# Side-chain changes in a nanobody against a Prevotellaceae sorting domain

A tyrosine on one of the target's strands offers a binder two kinds of grip: a broad aromatic ring to lean on, and a backbone capable of hydrogen bonding. It belongs to a secretion system C-terminal sorting domain-containing protein from Prevotellaceae, and the sequence used here may be a single domain of that protein.

Target sequence: MRMPSATQVAADYEDRVVTVGISRYTGNVQVYVYDANGIVVGYTVSSISGSGTVTLDTSNLPQGDYTLCIILDNATYSGEFLI

The binder is a nanobody of 126 residues.

Starting design: QVQLVESGGGLVQAGGSLRLSCAASGRTDGIINMGWFRQAQGKEREFVATITWIIDKTYYTNSVKGRFTISRDDATNTVYLQMNSLKPEDTAIYYCAAERIDDDDENSNTVPTEYWGQGTQVTVSS

This is the structural model for those sequences.
Amino acid sequence: MRMPSATQVAADYEDRVVTVGISRYTGNVQVYVYDANGIVVGYTVSSISGSGTVTLDTSNLPQGDYTLCIILDNATYSGEFLI
Amino acid sequence: QVQLVESGGGLVQAGGSLRLSCAASGRTDGIINMGWFRQAQGKEREFVATITWIIDKTYYTNSVKGRFTISRDDATNTVYLQMNSLKPEDTAIYYCAAERIDDDDENSNTVPTEYWGQGTQVTVSS
């Protein structure tokens, strides 16, 4: 039997919604979206117990380059995406 | 609230350098980025540079890349804009800006609050 050992974070952008899935984690999650100038254009905070998802609606954002930043109590993840 | 105070503006000849400073005071514990915008007479305010606290990343508008450098001092909540190789087209009022998040609002999506300084004039003569 093989057990996963670590927090898993996955993000997806589809239909103008950013979805962040988190497993094997309990704590606060902050999610930021930065535009190409480093200005925050989306922000949400959630509490996760064991696993959960966090979503951000991006319907009002213009086409361009964005950075997604996901902050857990013990780690920070970031990635770029296009709208 | 947050107060932003700019300094370092002035008159300089083309090719010269200036360093702008912006000190933040008040409720600074929730600041997530700071940056510089500028407005030339008769034009819209435009983005110049930003530095983020969360991912420690800098951003620049294309016309200043390689000439301007944004930096920060975490101990004093101060950002700097080192402006080198200045051109007459850099003439503008330069505004410091900051975005702040209040951690205490768990019941709704939080929108960052924007704060602006009064601006400092930079004039580059040819």

All structures are predicted, and each effect comes from comparing modelled interfaces, with nothing measured. Numbering is sequential along each chain, without an antibody scheme.

That tyrosine is the target's Tyr43. At the start, the nanobody's third binding loop, CDR3, touches it along with Tyr32, Ile39 and Val40. CDR1 meets the target's Tyr32, Gly38 and Val40, while CDR2 covers strand residues including Tyr34, Cys69 and Ile71 and the loop from Ala36 to Gly38. Each step alters the baseline, the best design so far.

## Threonine 52 to tyrosine, glutamate 99 to tryptophan

In CDR2, Thr52 rests against the target's Tyr34. In CDR3, Glu99 touches the target's Ile39 and hydrogen-bonds to its Val40 backbone. Changing both to aromatics ranks worse, and the model cannot place the variant with confidence. Either large ring may crowd the interface, but their effects cannot be separated.

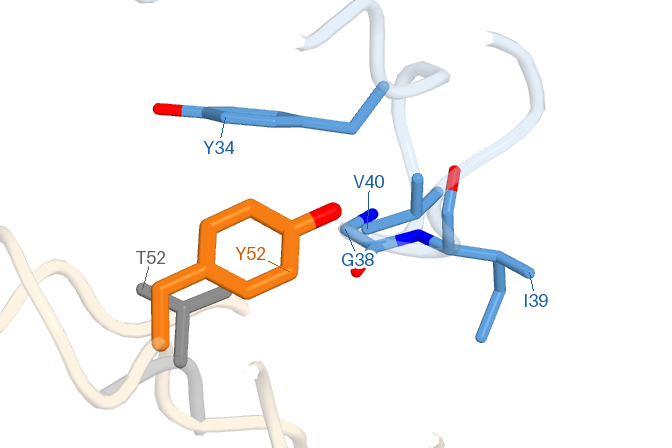
Threonine 52 to tyrosine near the target's Tyr34, Gly38, Ile39 and Val40, with the old side chain gray, the new one orange and target residues blue. The close-ups each come from a single predicted structure, whose polar contacts are dashed; a bond that most other predictions lack is treated as absent in the text.

## Glutamate 106 to threonine

Glu106, in CDR3, has no steady contact with the target. Threonine here ranks about level with the baseline and is not kept. It only grazes the target's Val45, so in this setting neither side chain appears to contribute much.

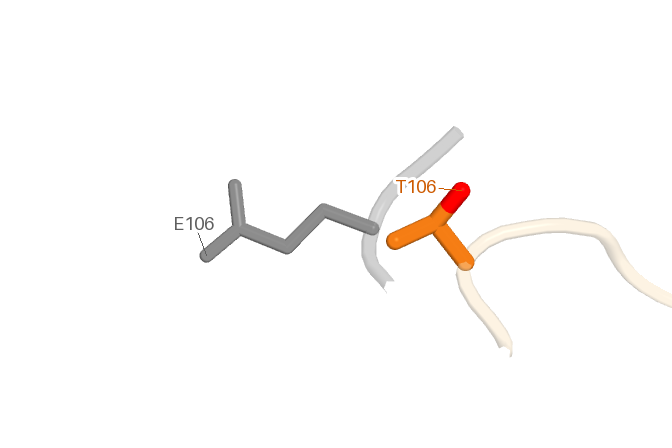
Glutamate 106 to threonine, with no target residue near enough to draw.

## Tyrosine 59 to arginine

Tyr59 of CDR2 lies across the target's Ala36, Asn37 and Gly38. Arginine comes out behind in the prediction, with no reliable binding pose. A flat ring probably covers this loop of small residues better than a flexible, charged chain.

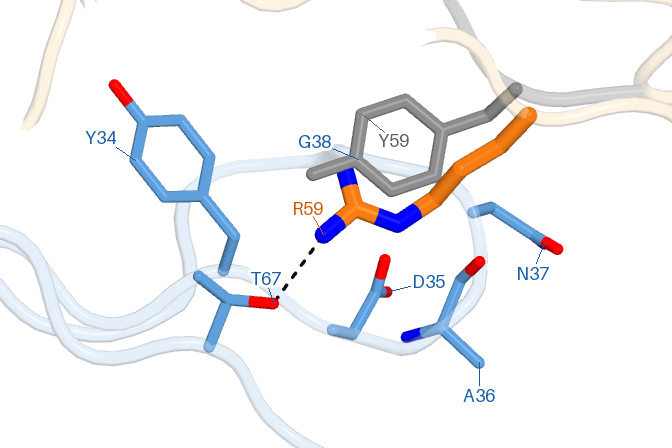
Tyrosine 59 to arginine beside the target's Ala36, Asn37 and Gly38.

## Isoleucine 101 to valine, asparagine 109 to methionine

Both positions are in CDR3: Ile101 contacts the target's Tyr32 and Tyr43, and Asn109 brushes its Tyr43 and Thr44. The pair ranks better and becomes the baseline.

Val101 keeps only the Tyr43 contact, while Met109 settles against the target's Gly42, Leu56 and Asp57. The binder's Asp102, Ser108 and Thr110 gain hydrogen bonds involving the backbone at Tyr43 and Thr44, although its Lys57 loses a salt bridge to the target's Glu80. Methionine may anchor the loop on a nonpolar patch, but this step alone cannot divide the credit.

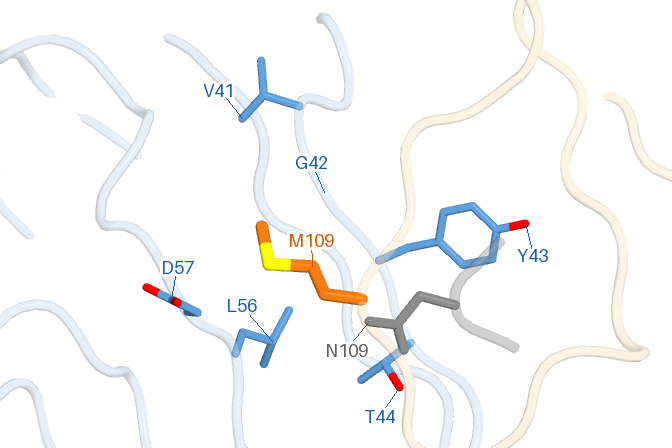
Asparagine 109 to methionine among the target's Gly42, Tyr43, Leu56 and Asp57.

## Glutamate 106 to threonine, threonine 110 to serine

In the new baseline's CDR3, Glu106 skims the target's Val45 and Ser47. Thr110 leans on the target's Tyr43 and pairs with it backbone to backbone. The double change comes out far ahead in the prediction and is carried forward.

Thr106 now hydrogen-bonds to the Val45 backbone, partly through its own main chain, and Ser110 preserves the Tyr43 contacts. The bonds from the binder's Asp102 and Ser108 disappear. CDR3 seems to lie more favorably along the target strand. Since threonine 106 made no difference earlier, any benefit from it probably depends on Ser110 or the preceding changes.

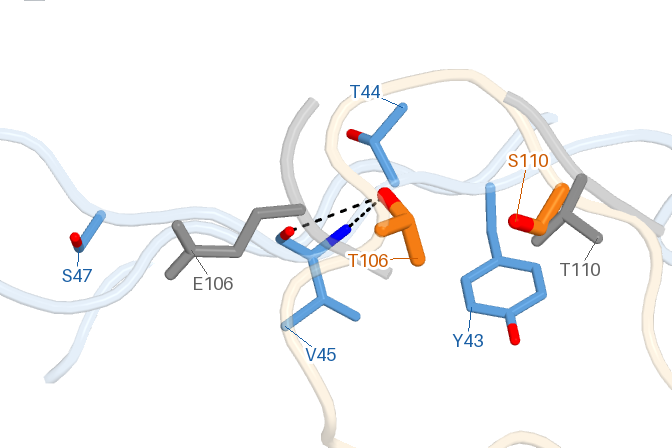
Threonine 110 to serine and glutamate 106 to threonine along the target's Tyr43, Thr44 and Val45.

## Asparagine 33 to aspartate, glutamate 99 to glycine

Asn33 in CDR1 hydrogen-bonds to the target's Gly38 backbone, while Glu99 bonds to and lies against its Val40. This variant scores far below the baseline, and its placement is uncertain. Aspartate lacks asparagine's hydrogen-bond donor and glycine has no side chain, so either change could loosen the hold on this target loop.

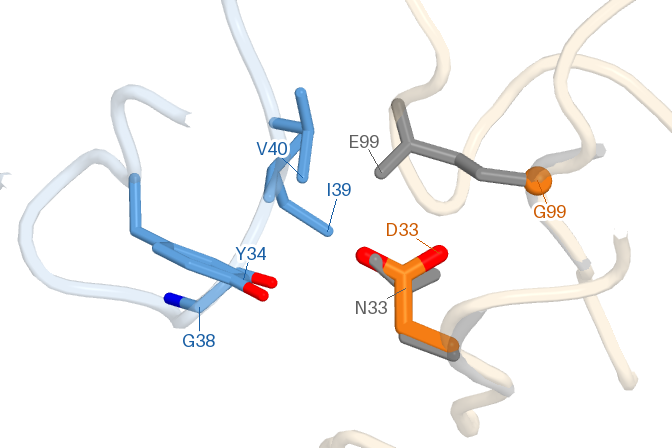
Asparagine 33 to aspartate and glutamate 99 to glycine, overlaid on the earlier pose near the target's Gly38 and Val40.

## Valine 101 to tyrosine

The binder's Val101 sits against the target's Tyr43. A tyrosine in its place ranks far worse. The ring still touches Tyr43, and the binder's Asp102 and Thr106 even gain hydrogen bonds, so the contacts do not explain the loss. Compact, branched side chains may simply fit here with less strain.

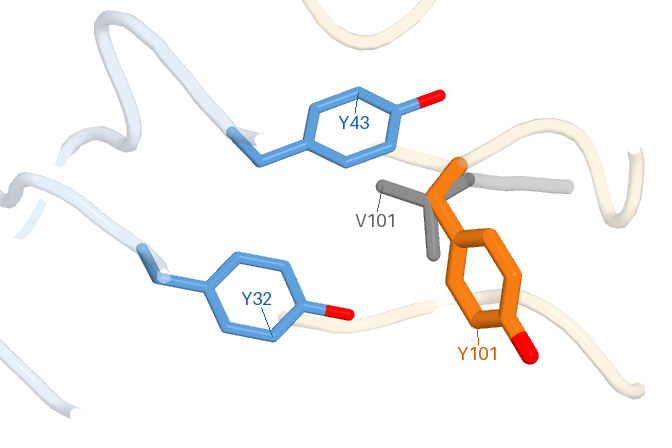
Valine 101 to tyrosine beside the target's Tyr32 and Tyr43.

## Threonine 52 to phenylalanine, isoleucine 54 to histidine

Within CDR2, Thr52 meets the target's Tyr34, and Ile54 meets its Tyr32 and Ile71. The prediction puts this pair far behind and yields no dependable pose. Phenylalanine may be too bulky, or histidine too polar for the hydrophobic surface that isoleucine covers.

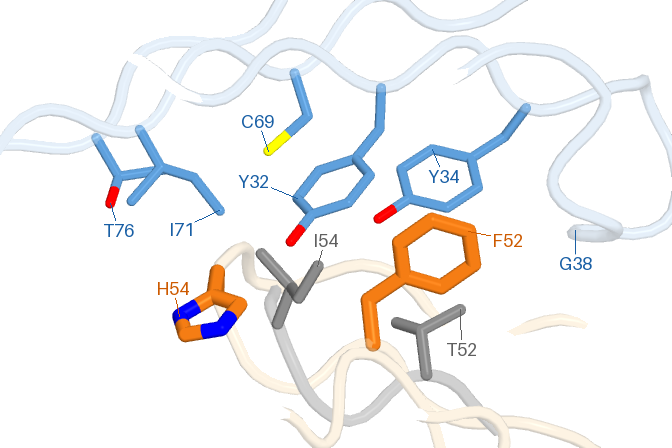
Isoleucine 54 to histidine and threonine 52 to phenylalanine near the target's Tyr32, Tyr34 and Ile71.

## Aspartate 104 to glutamate

Asp104 of CDR3 makes only glancing contact with the target's Val45. Glutamate leaves the ranking essentially unchanged, and the baseline stands. The longer side chain keeps the same charge and marginal contact, as expected at the rim of an interface.

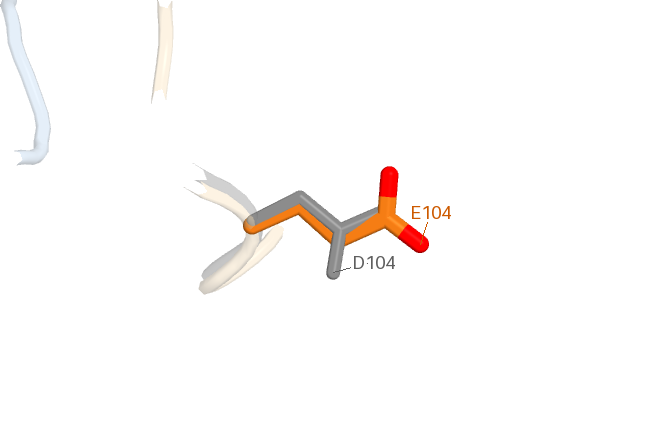
Aspartate 104 to glutamate, with no target residue within drawing range.

## Methionine 109 to asparagine

The binder's Met109 lies against the target's Gly42 and Leu56. Restoring the original asparagine scores far below the baseline. Asn109 hydrogen-bonds to the target's Asp57 backbone but gives up the nonpolar contacts. This single change isolates methionine's value in the current design, and suggests that covering the patch is worth more than a polar bond beside it.

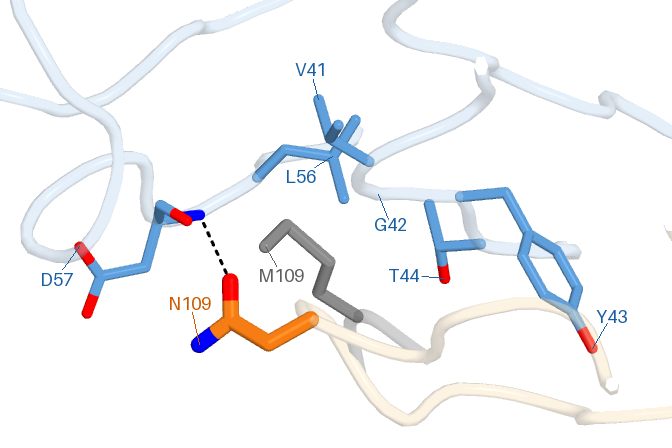
Methionine 109 to asparagine near the target's Gly42, Leu56 and Asp57.

## Tyrosine 59 to lysine

The binder's Tyr59 still covers the target's Ala36, Asn37 and Gly38. With lysine, the design ranks far worse and has no well-defined pose. As with arginine, a long positive side chain seems a poor substitute for the ring.

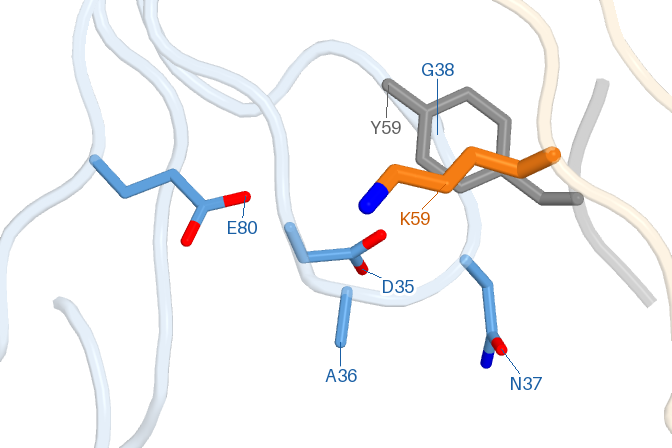
Tyrosine 59 to lysine near the target's Ala36, Asn37, Gly38 and Glu80.

## Aspartate 103 to isoleucine

Asp103, in CDR3, only just reaches the target's Val45. Isoleucine comes out behind in the prediction. It grazes the target's Gln30 and Val45; elsewhere, the binder's Asp102 regains its bond to Tyr43 and Thr50 loses its close contact with Gly38. The hydrophobic group apparently finds little to bury, though the cause of the decline is unclear.

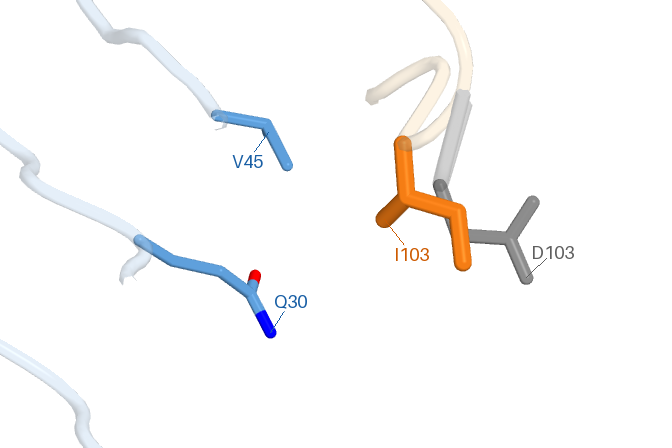
Aspartate 103 to isoleucine near the target's Gln30 and Val45.

## Aspartate 105 to glutamine, serine 110 to arginine

In CDR3, Asp105 brushes the target's Val45 and Ser46, while Ser110 touches its Tyr43 and pairs with that backbone. The variant scores about the same as the baseline and is set aside.

Gln105 contacts Ser46 and hydrogen-bonds to the target's Ser47, and the binder's Asp102 again bonds to Tyr43, without net benefit. Arg110 retains serine's contacts, plausibly because main-chain pairing can accommodate quite different side chains.

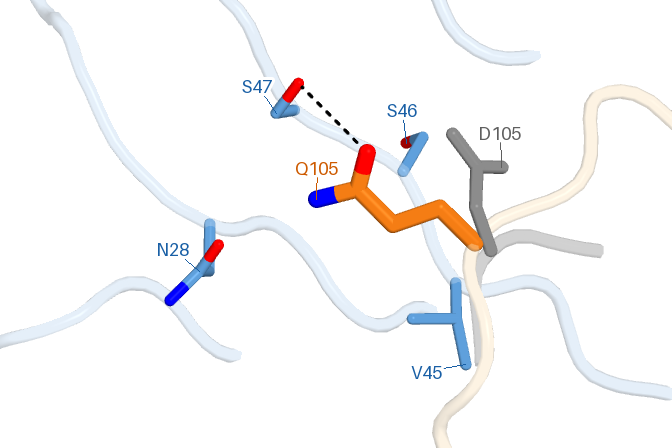
Aspartate 105 to glutamine beside the target's Val45, Ser46 and Ser47.

## Lysine 57 to asparagine, threonine 106 to arginine

Lys57 of CDR2 now has only a faint contact with the target's Glu80, whereas Thr106 bonds to the target's Val45 backbone. Together the changes rank far worse, leaving the pose unresolved. Losing threonine's short hydroxyl-bearing side chain is a plausible cause, but the removal of lysine's charge may also matter.

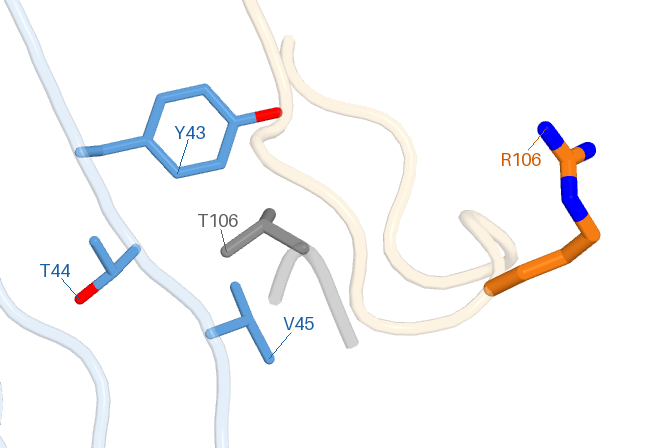
Threonine 106 to arginine, overlaid on the earlier pose by the target's Tyr43, Thr44 and Val45.

## Isoleucine 32 to tryptophan, threonine 106 to tyrosine

The binder's Ile32, in CDR1, nestles against the target's Tyr32 and Val40, and Thr106 holds the target's Val45 backbone. This combination falls far behind in the prediction, with no trustworthy placement. Both changes put large rings where compact side chains fit, and either could push the partners apart.

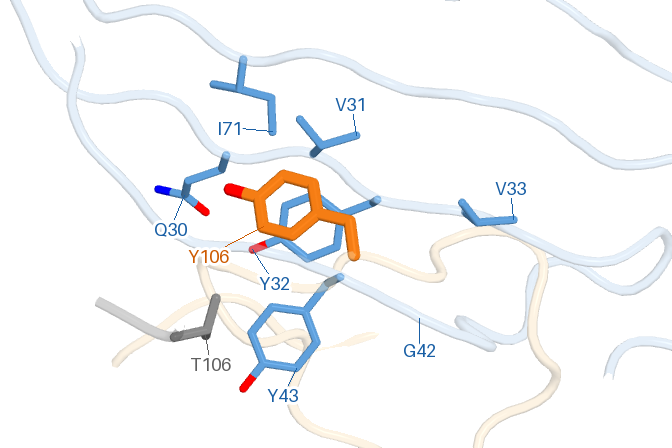
Threonine 106 to tyrosine, overlaid on the earlier pose, with the target's Val31, Tyr32, Val33 and Tyr43 drawn.

## Isoleucine 32 to leucine, serine 108 to isoleucine

The binder's Ile32 contacts the target's Tyr32 and Val40, while Ser108 in CDR3 lightly touches its Tyr43 and Thr44. The pair scores far below the baseline, and the model settles on no convincing pose. Leucine's different branching might spoil a close fit, or isoleucine at 108 might disturb the loop's shape.

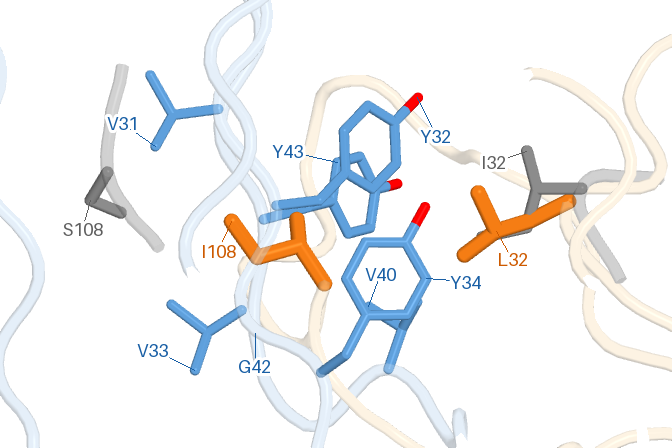
Serine 108 to isoleucine and isoleucine 32 to leucine, overlaid on the earlier pose near the target's Tyr32, Val40 and Tyr43.

## Valine 111 to tyrosine

Val111 in CDR3 skims the target's Val41 and Tyr43. Tyrosine ranks on a par with the baseline and is not adopted. Its ring lies against the target's Val41 and Gly42, so there appears to be room here, but little reward for filling it.

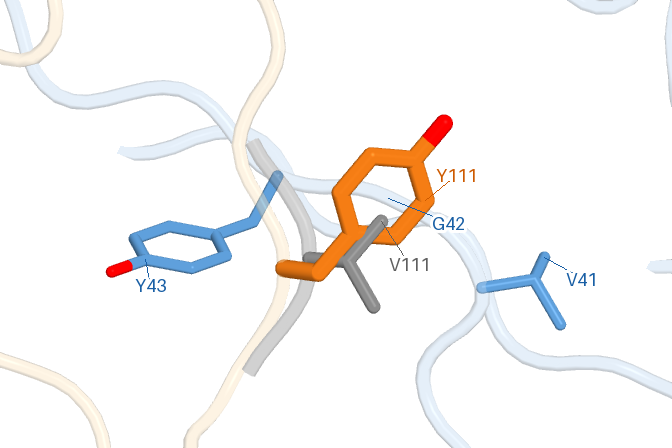
Valine 111 to tyrosine beside the target's Val41, Gly42 and Tyr43.

## Threonine 52 to valine, aspartate 105 to glycine

The binder's Thr52 rests on the target's Tyr34, and Asp105 grazes its Val45 and Ser46. These changes rank far worse. Val52 touches both Tyr34 and Gly38, Gly105 stays marginally in touch with Val45, and the binder's Asp102 regains its Tyr43 bond. The contacts offer no clear explanation; the missing hydroxyl or a more flexible CDR3 could be responsible.

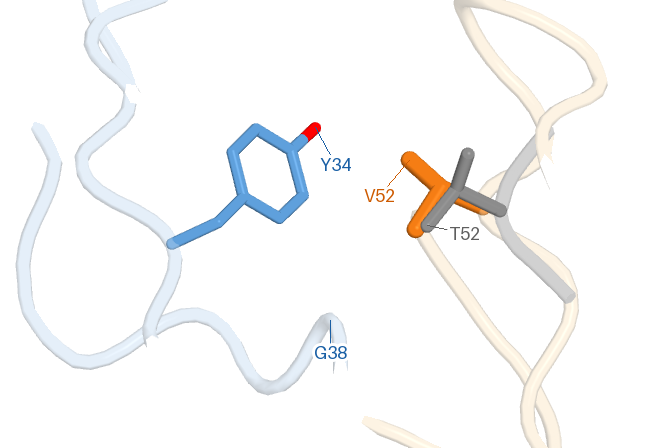
Threonine 52 to valine beside the target's Tyr34 and Gly38.

## Glutamate 99 to glutamine

The binder's Glu99 lies against the target's Val40 and hydrogen-bonds to its backbone. Glutamine comes out ahead in the prediction and becomes the baseline. It keeps both interactions, and the binder's Thr52 gains contact with the target's Gly38. A neutral amide of similar shape is probably easier to bury beside valine than a carboxylate, and can donate hydrogen bonds as well as accept them.

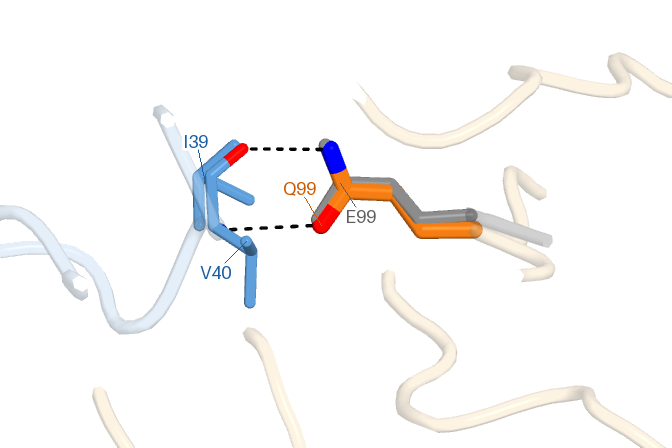
Glutamate 99 to glutamine beside the target's Ile39 and Val40.

## The resulting design and what the target favors

The best design carries Gln99, Val101, Thr106, Met109 and Ser110, all in CDR3. It ranks far better than the start, and its predicted interface is confident.

Final sequence: QVQLVESGGGLVQAGGSLRLSCAASGRTDGIINMGWFRQAQGKEREFVATITWIIDKTYYTNSVKGRFTISRDDATNTVYLQMNSLKPEDTAIYYCAAQRVDDDDTNSMSVPTEYWGQGTQVTVSS

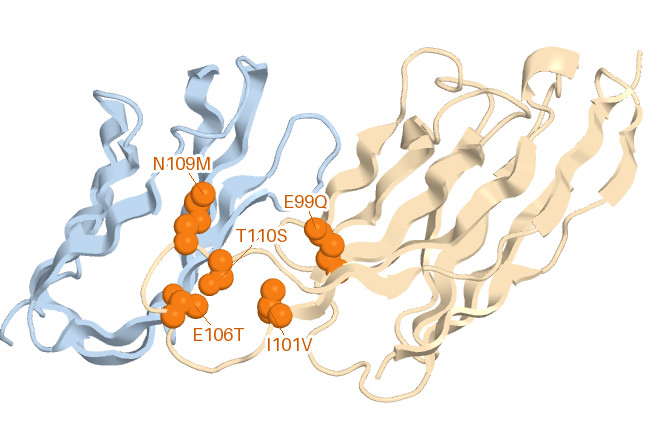
The whole final complex, with the target pale blue, the binder pale orange and side chains that differ from the start as orange spheres.

The predictions favor a CDR3 that runs along the target's strand, with Ser110 pairing with the Tyr43 backbone and a small threonine at 106 bonding to Val45. They favor a flexible hydrophobic side chain at binder position 109 over the target's Gly42 and Leu56, a compact one at 101 against Tyr43, and a neutral amide at 99 beside Val40.

The remaining interface rests on original residues. The binder's Tyr59, Phe47 and Thr50 surround the target's Asn37 loop, while Ile32, Thr52, Ile54 and Ile55 cover the surface formed by Tyr32, Tyr34, Cys69 and Ile71. The evidence for keeping positions 32, 52 and 54 comes only from paired changes.

The predictions disfavor lysine or arginine at 59, tyrosine at 101, isoleucine at 103 and asparagine at 109. Bulky replacements at 32, 52, 99 and 106 are also suspect, though none is tested alone. The changes tried at 104 and 111, and at 105 together with 110, are tolerated without gain, so additional contacts at the rim need not improve predicted binding.